The acyl carrier protein of Paenibacillus cellulosilyticus poses a mixed chemical problem. Its site offers methionine, isoleucine, leucine and phenylalanine side chains among many acidic ones, so a binder must cover nonpolar surface while accommodating charges that prefer water. The binder here is a helical minibinder of 92 residues. Every structure and outcome below is a computed view of the interface, not a laboratory measurement.

Target sequence: MRLDQRYKQVLDKYVKVSKVEITGSESFQDLGIDSMSSINLLVELEELLGVEVAPELLTEDTFSSVGKLWDVFAGLLQQRSLNV

Starting binder: MTLEEKFEEVGMKEFDSEFMQELKDRLKKRFPGFSSEGMVLALLVLVYRKMRKREEEILEMSEEEAREVFREYAKEGFEELIEILEKLEAAQ

Co-folded model of the target and the binder:
């Protein structure tokens, strides 16, 4: 699976390990991204994409993997596109 | 200094505190089928957003003052998160 380029751009700022290809199944811990950094990653992504993750979407699963966090944002972007 | 930088500084000092450990333990006991790490991260996003509403004020605070605000918002966010998770649990 190929990550969204905007997500990859933000994510690359936070990655602390040498990994050539990020598939989405990685945990943030696998990439050397600590808990506080993962919060800042979410916030930066919200600002870049112009969306905000509603509290109801902040589940215990939101930060379970790189792909899970993106699934939340992809859903928000798709929803915004459908409401045009 | 940005709000994100100050939040990270304060959060790093509070993350392993007795206060935060107690909240984590209460979440784990109440929702044993949910990831306790994931629940804490969701809580921290709620705290960040509360602090963002007072960004200018927070940035002017001393570290200890900002840590007190962080702890107060963590108590508030904890109650909000409980409601959110109870709804998710009921929907399963």
């Amino acid at each position: 699976m190929r990550l969204d380029q905007r997500y990859k751009q933000v994510l690359d700022k936070y990655v602390k390990v040498s990994k050539v290809e990020i598939t989405g199944s990685e945990s943030f811990q696998d990439l050397g991204i600590d808990s506080m950094s993962s919060i800042n990653l979410l916030v930066e992504l919200e600002e870049l994409l112009g969306v905000e993750v509603a509290p109801e979407l902040l589940t215990e699963d939101t930060f379970s993997s790189v792909g899970k966090l993106w699934d939340v944002f992809a859903g928000l972007l798709q929803q915004r596109s459908l409401n045009v | 200094m940005t709000l994100e930088e100050k939040f990270e500084e304060v959060g790093m000092k509070e993350f392993d505190s007795e206060f935060m450990q107690e909240l984590k333990d209460r979440l784990k006991k109440r929702f044993p089928g949910f990831s306790s790490e994931g629940m804490v991260l969701a809580l921290l996003v709620l705290v960040y957003r509360k602090m963002r509403k007072r960004e200018e004020e927070i940035l002017e605070m001393s570290e200890e003052e900002a840590r007190e605000v962080f702890r107060e918002y963590a108590k508030e966010g904890f109650e909000e998160l409980i409601e959110i998770l109870e709804k998710l649990e009921a929907a399963q």

Binder helix 1 initially lies beside target M36 and N40, while helix 3 crosses target I39 and L58. Each variant is built from, and compared with, the incumbent, the best design so far. Residues belong to the binder unless marked as the target's.

## Variant 1

Problem: Do M12→K and R26→E strengthen predicted binding?

Solution: Yes, and both are carried forward. In helix 1, K12 keeps methionine's contact with target M36, as lysine's long hydrocarbon stem allows, and V45 newly reaches target L42. Position 26 has no lasting target contact before or after. A positive charge may suit this acidic surface, but the contacts explain little.

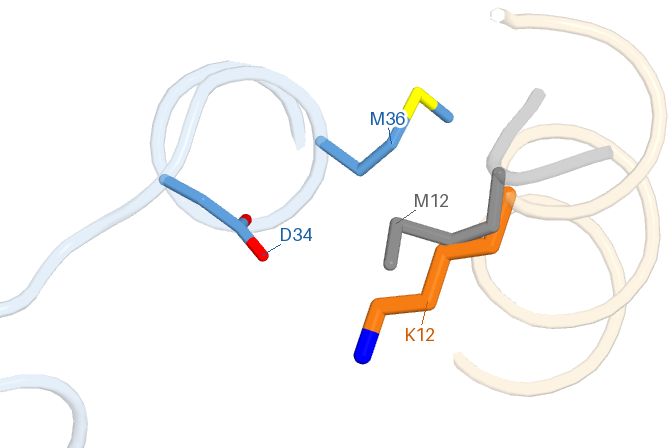
M12→K beside target D34 and M36, with the old side chain gray, the new one orange and target residues blue. Throughout, dashed lines are the polar contacts of just the one model drawn; only those that persist from model to model count as bonds in the text.

## Variant 2

Problem: Is predicted binding impaired by F7→M, L85→F and L88→E?

Solution: No, it is preserved, and the incumbent stays. M7 gives up the ring's contacts with target M36 and I39, position 85 moves from target T59 to P55, and E88 puts a negative charge against target E56. The pose shifts and E4 gains a salt bridge to target K13, which may offset those costs.

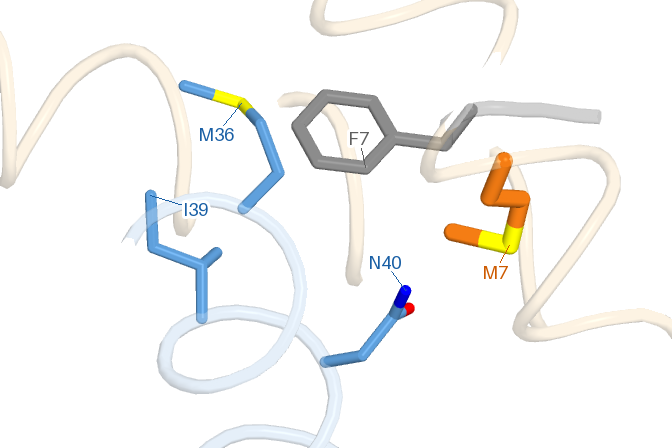
F7→M with target M36, I39 and N40.

## Variant 3

Problem: What is the predicted binding outcome of F7→Q, L46→H and R49→F?

Solution: A large reduction. R49 in helix 3 forms salt bridges with target E46 and E52 and a hydrogen bond to the backbone of target V53; phenylalanine can do neither and rests on target V43. That loss is a likely cause, though Q7 also leaves target M36 and I39, and H46 leaves target P55.

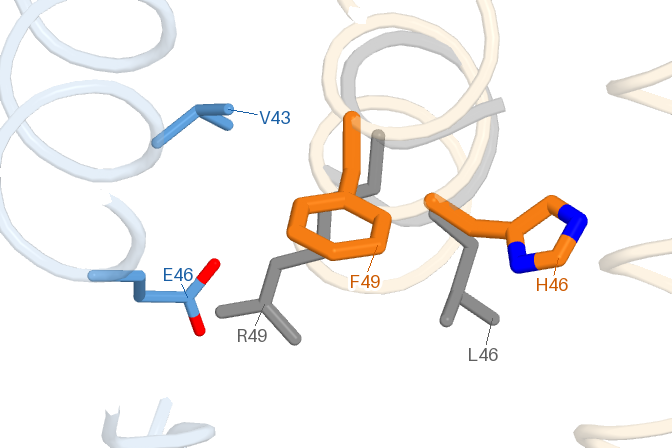
R49→F and L46→H near target V43 and E46, with the old binder overlaid on the new pose.

## Variant 4

Problem: Do Y48→F, R52→A and L81→M leave predicted affinity intact?

Solution: No, it drops sharply. F48 still meets target V43, and position 81 has only a glancing contact to lose. A52, however, forfeits arginine's salt bridge to target E52. Removing a charge partner from this acidic patch is the most plausible explanation, although it is not tested alone.

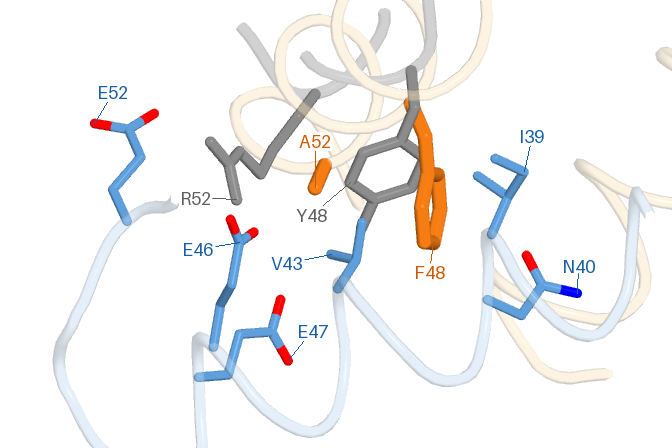
Y48→F and R52→A with target V43, E47 and E52 among the residues drawn.

## Variant 5

Problem: What happens to binding when the binder carries E8→D, L41→F and L88→M?

Solution: It is predicted to deteriorate greatly. The shorter D8 loses hydrogen bonds to target S37 and N40 yet stays near the negative target D34. F41 keeps target I39 and F63 but loses target S35, while M88 still touches target E56. Uncompensated repulsion at 8 or an awkward ring at 41 could be responsible.

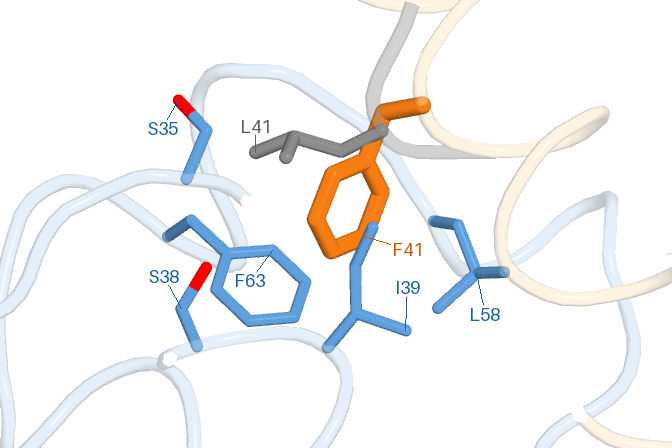
L41→F among target S35, S38, I39, L58 and F63.

## Variant 6

Problem: Do G11→A, A42→N and L44→M strengthen binding?

Solution: No, modelled binding gets weaker. A11 settles against target M36, N42 adds hydrogen bonds to the backbone of target P55 and L58, and M44 retains leucine's partners. These contacts do not explain the decline. Burying a polar amide may be costly, and F7 loses its hold on target M36.

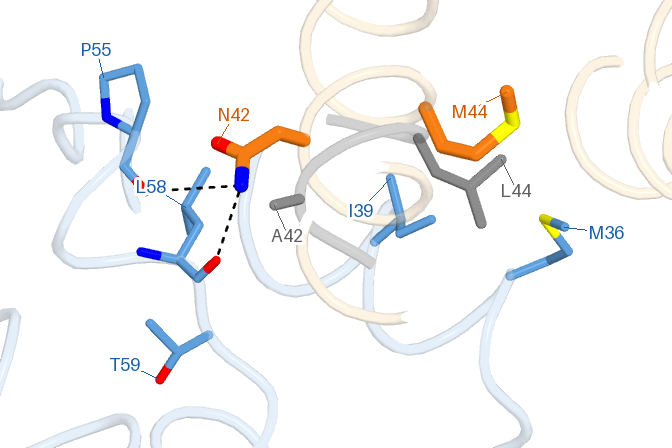
A42→N and L44→M with target M36, I39, P55, L58 and T59.

## Variant 7

Problem: Is predicted binding impaired by V45→A and L81→N?

Solution: No, it is preserved, though neither change is kept. V45 in helix 3 touches target I39, L42 and L58; alanine touches target L58 and F63, so a smaller nonpolar group apparently suffices. N81 loses only a faint contact with target T59.

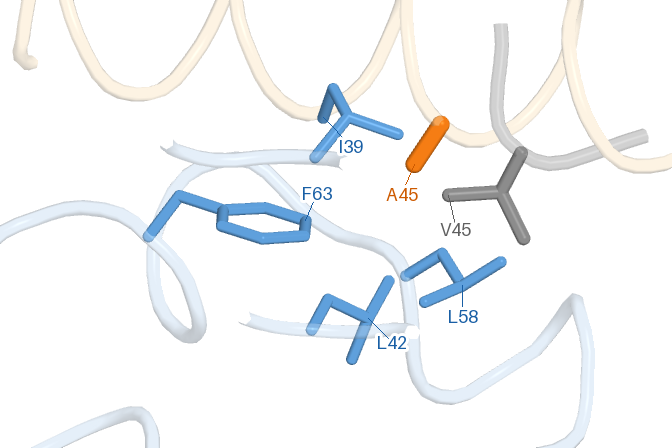
V45→A facing target I39, L42, L58 and F63.

## Variant 8

Problem: What is the predicted binding outcome of F7→I and L44→R?

Solution: A reduction. The pose shifts, and I7 withdraws from target M36 and I39. R44 still lies against both, but brings a charge to nonpolar surface without gaining a salt bridge. Either change could leave this patch less favorably covered.

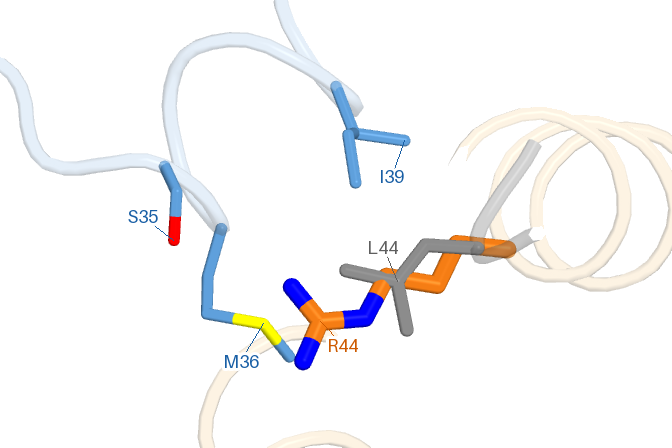
L44→R beside target S35, M36 and I39.

## Variant 9

Problem: Does E55→R leave predicted affinity unchanged?

Solution: No, it increases, and this variant becomes the incumbent. E55 in helix 4 has no stable partner on the target, whereas R55 forms a salt bridge with target E47. The pose shifts, moving E4 away from target E47 and toward target Y14 and E44. This lone change earns the credit, probably because it gives a target acid a complementary charge.

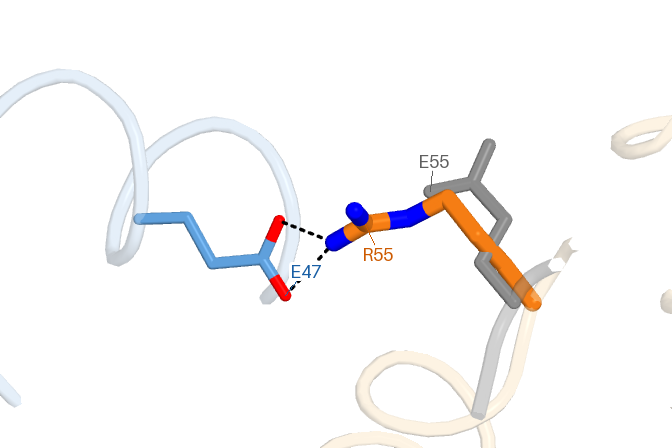
E55→R and target E47, with the old binder overlaid on the new pose.

## Variant 10

Problem: What happens to binding when the binder carries E8→D and R52→K?

Solution: It is expected to deteriorate greatly, although both charges are conserved. D8 loses a salt bridge to target K16 and a hydrogen bond to target S37. R52 now spans target N40, V43, E44 and E47, but lysine keeps only the last. Glutamate's reach and arginine's broad hydrogen-bonding head may both matter.

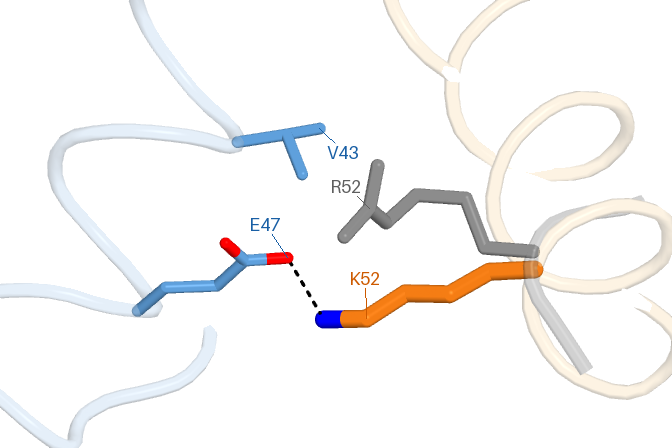
R52→K near target V43 and E47, with the old binder overlaid on the new pose.

## Variant 11

Problem: Do E37→K and G38→D strengthen predicted binding?

Solution: Yes, and both join the incumbent. In helix 3, K37 keeps contact with target E60 while removing an acid-to-acid encounter. Where glycine merely grazes target L58, D38 meets target T59 and hydrogen-bonds to the backbone of target E60. Together these gains seem to outweigh aspartate's own proximity to that acid.

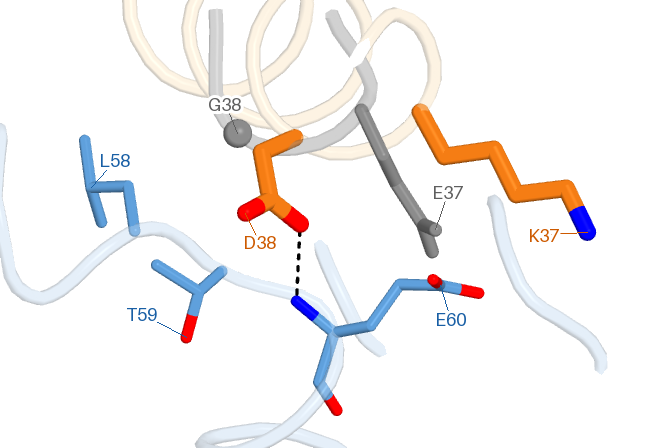
G38→D and E37→K beside target L58, T59 and E60.

## Variant 12

Problem: Is predicted binding impaired by E8→L and A42→S?

Solution: Yes, it is impaired. L8 trades glutamate's salt bridge and hydrogen bond for packing against target M36 and S37. S42 only brushes target L58, which alanine sits firmly against, and R52 loses its bridge to target E44. A hydroxyl may suit position 42 poorly, but the two changes cannot be separated.

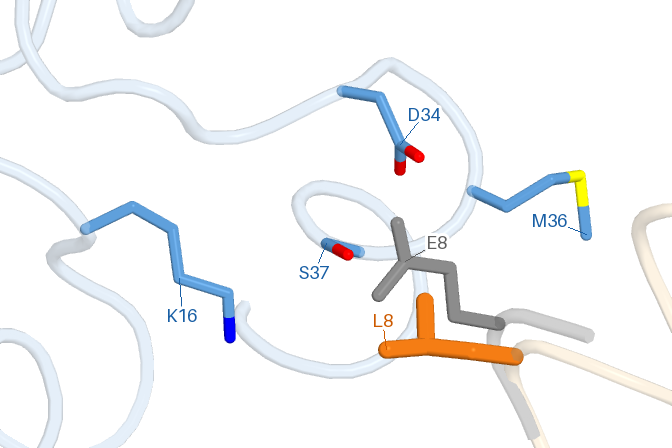
E8→L with target K16, D34, M36 and S37.

## Variant 13

Problem: What is the predicted binding outcome of F7→L, E8→I and L41→I?

Solution: An improvement, and all three are kept. I8 gives up the bridge to target K16 but escapes repulsion from target D34 and nestles among target Y14, M36, S37 and N40. I41 exchanges target I39 for L58, while L7 loosens its contact with target N40. Better nonpolar fit at 8 and 41 is a reasonable inference.

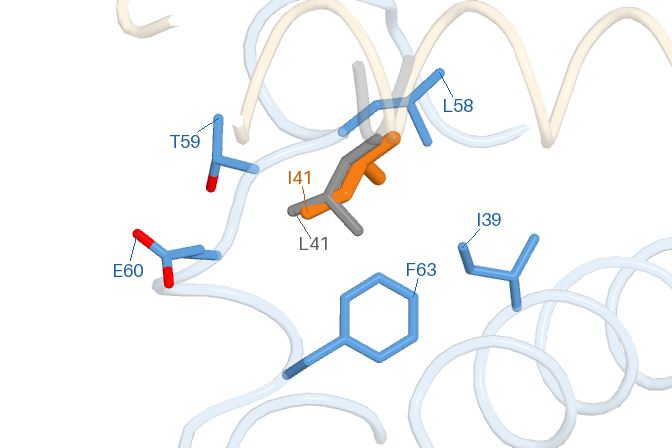
L41→I among target I39, L58, T59, E60 and F63.

## Variant 14

Problem: Do I41→A, V45→A and R49→Y leave predicted affinity intact?

Solution: No, it drops steeply, and the binder cannot be placed reliably, so its new contacts are unknown. The alanines shrink the nonpolar face that meets target L58, and tyrosine cannot replace arginine's bridges to target E46 and E52. Since variant 7 tolerates A45, suspicion falls on the other changes or the combination.

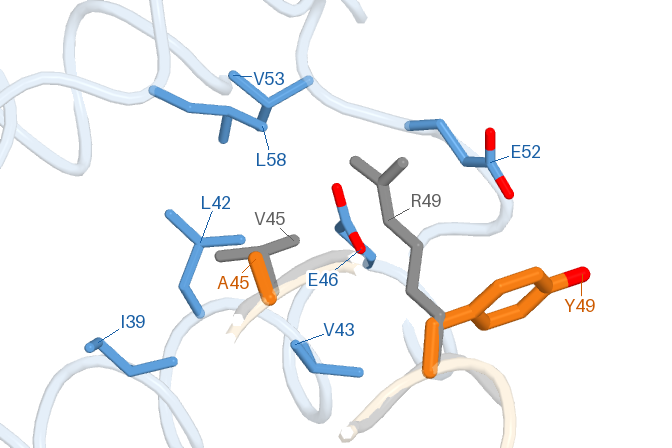
R49→Y and V45→A near target L42, E46, E52 and L58, with the variant overlaid on the incumbent's pose.

## Variant 15

Problem: What happens to binding when the binder carries E4→L and V45→K?

Solution: It is predicted to deteriorate greatly. K45 gains salt bridges to target E46 and E52 but leaves target L42. L4 touches target N40 and V43 instead of pairing with target K13. As the pose shifts, I8 loses target Y14 and S37, and K12 loses its bridge to target D34. The new charge pairs apparently cannot repay this disruption.

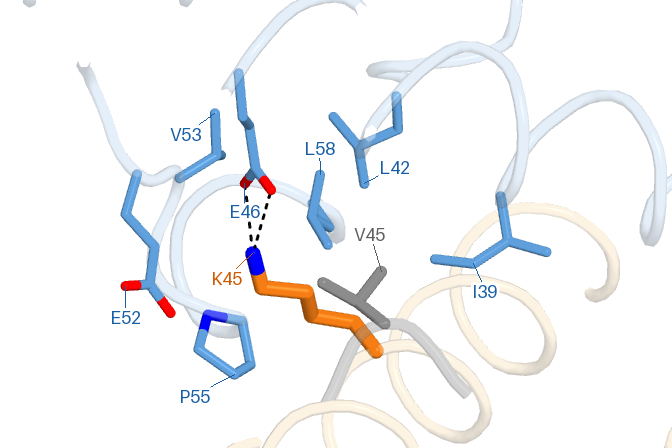
V45→K with target L42, E46, E52 and L58 among its neighbors.

## Variant 16

Problem: Do Y48→F, E63→I and K75→E strengthen predicted binding?

Solution: No, it stays about the same, and the incumbent stands. F48 covers target M36, I39 and N40 as tyrosine does, and positions 63 and 75 in helix 5 make no sustained target contact. The hydroxyl appears dispensable, which adds to the suspicion on R52→A in variant 4.

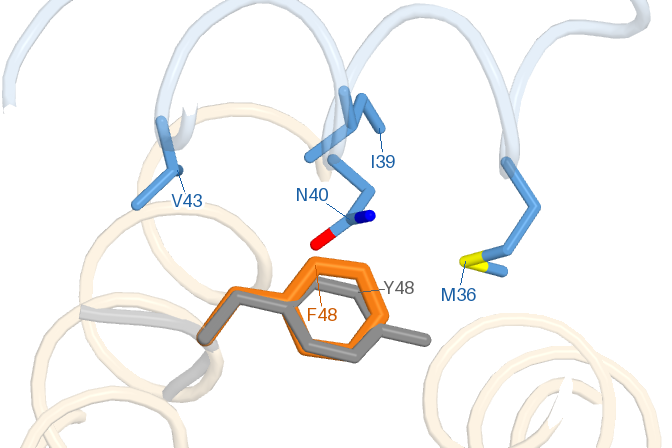
Y48→F against target M36, I39, N40 and V43.

## Variant 17

Problem: Is predicted binding impaired by I8→E, K37→E and D38→G?

Solution: Yes, restoring these starting residues impairs it. E8 recovers its bridge to target K16 but sacrifices isoleucine's packing and again approaches target D34. E37 turns a salt bridge with target E60 into repulsion, and G38 loses the bond to that residue's backbone. This supports the incumbent's three residues as a group.

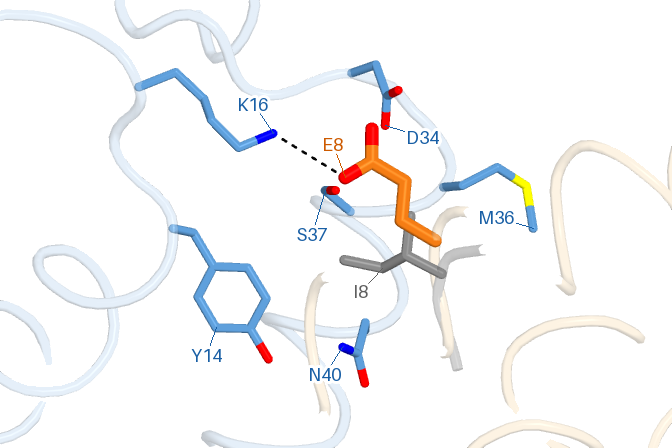
I8→E among target Y14, K16, D34, M36, S37 and N40.

## What the target favors

The best design is variant 13, predicted to bind far better than the start, with a confidently modelled interface. It carries F7→L, E8→I, M12→K, R26→E, E37→K, G38→D, L41→I and E55→R.

Final binder: MTLEEKLIEVGKKEFDSEFMQELKDELKKRFPGFSSKDMVIALLVLVYRKMRKRREEILEMSEEEAREVFREYAKEGFEELIEILEKLEAAQ

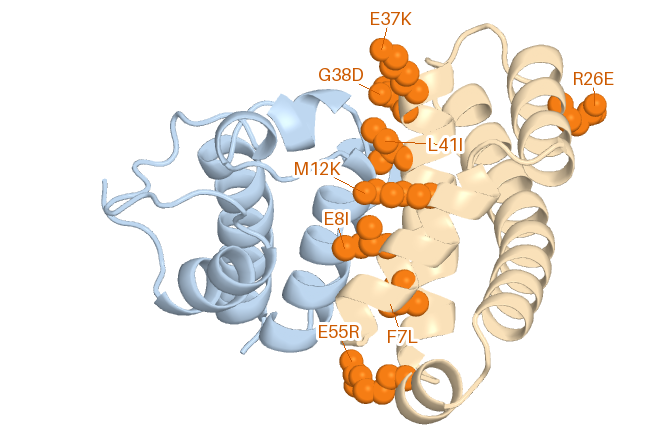
The final complex, with the target pale blue, the binder pale orange and side chains that differ from the start as orange spheres.

The predictions favor a nonpolar center. I41, A42 and V45 cover the region around target L58, while I8, F15, L44 and an aromatic ring at 48 surround target M36. Around this center they favor complementary charges: R49 for target E46 and E52, R52 and R55 for target E47, K12 for target D34, K37 for target E60, and E4 for target K13. D38 adds a hydrogen bond to the target's backbone.

They disfavor variants that replace R49 or R52, put aspartate at 8, put phenylalanine or alanine at 41, or bring polar or charged groups to 42, 44 or 45, even when new bonds appear. Because those changes come in combinations, each warning is an inference about its position.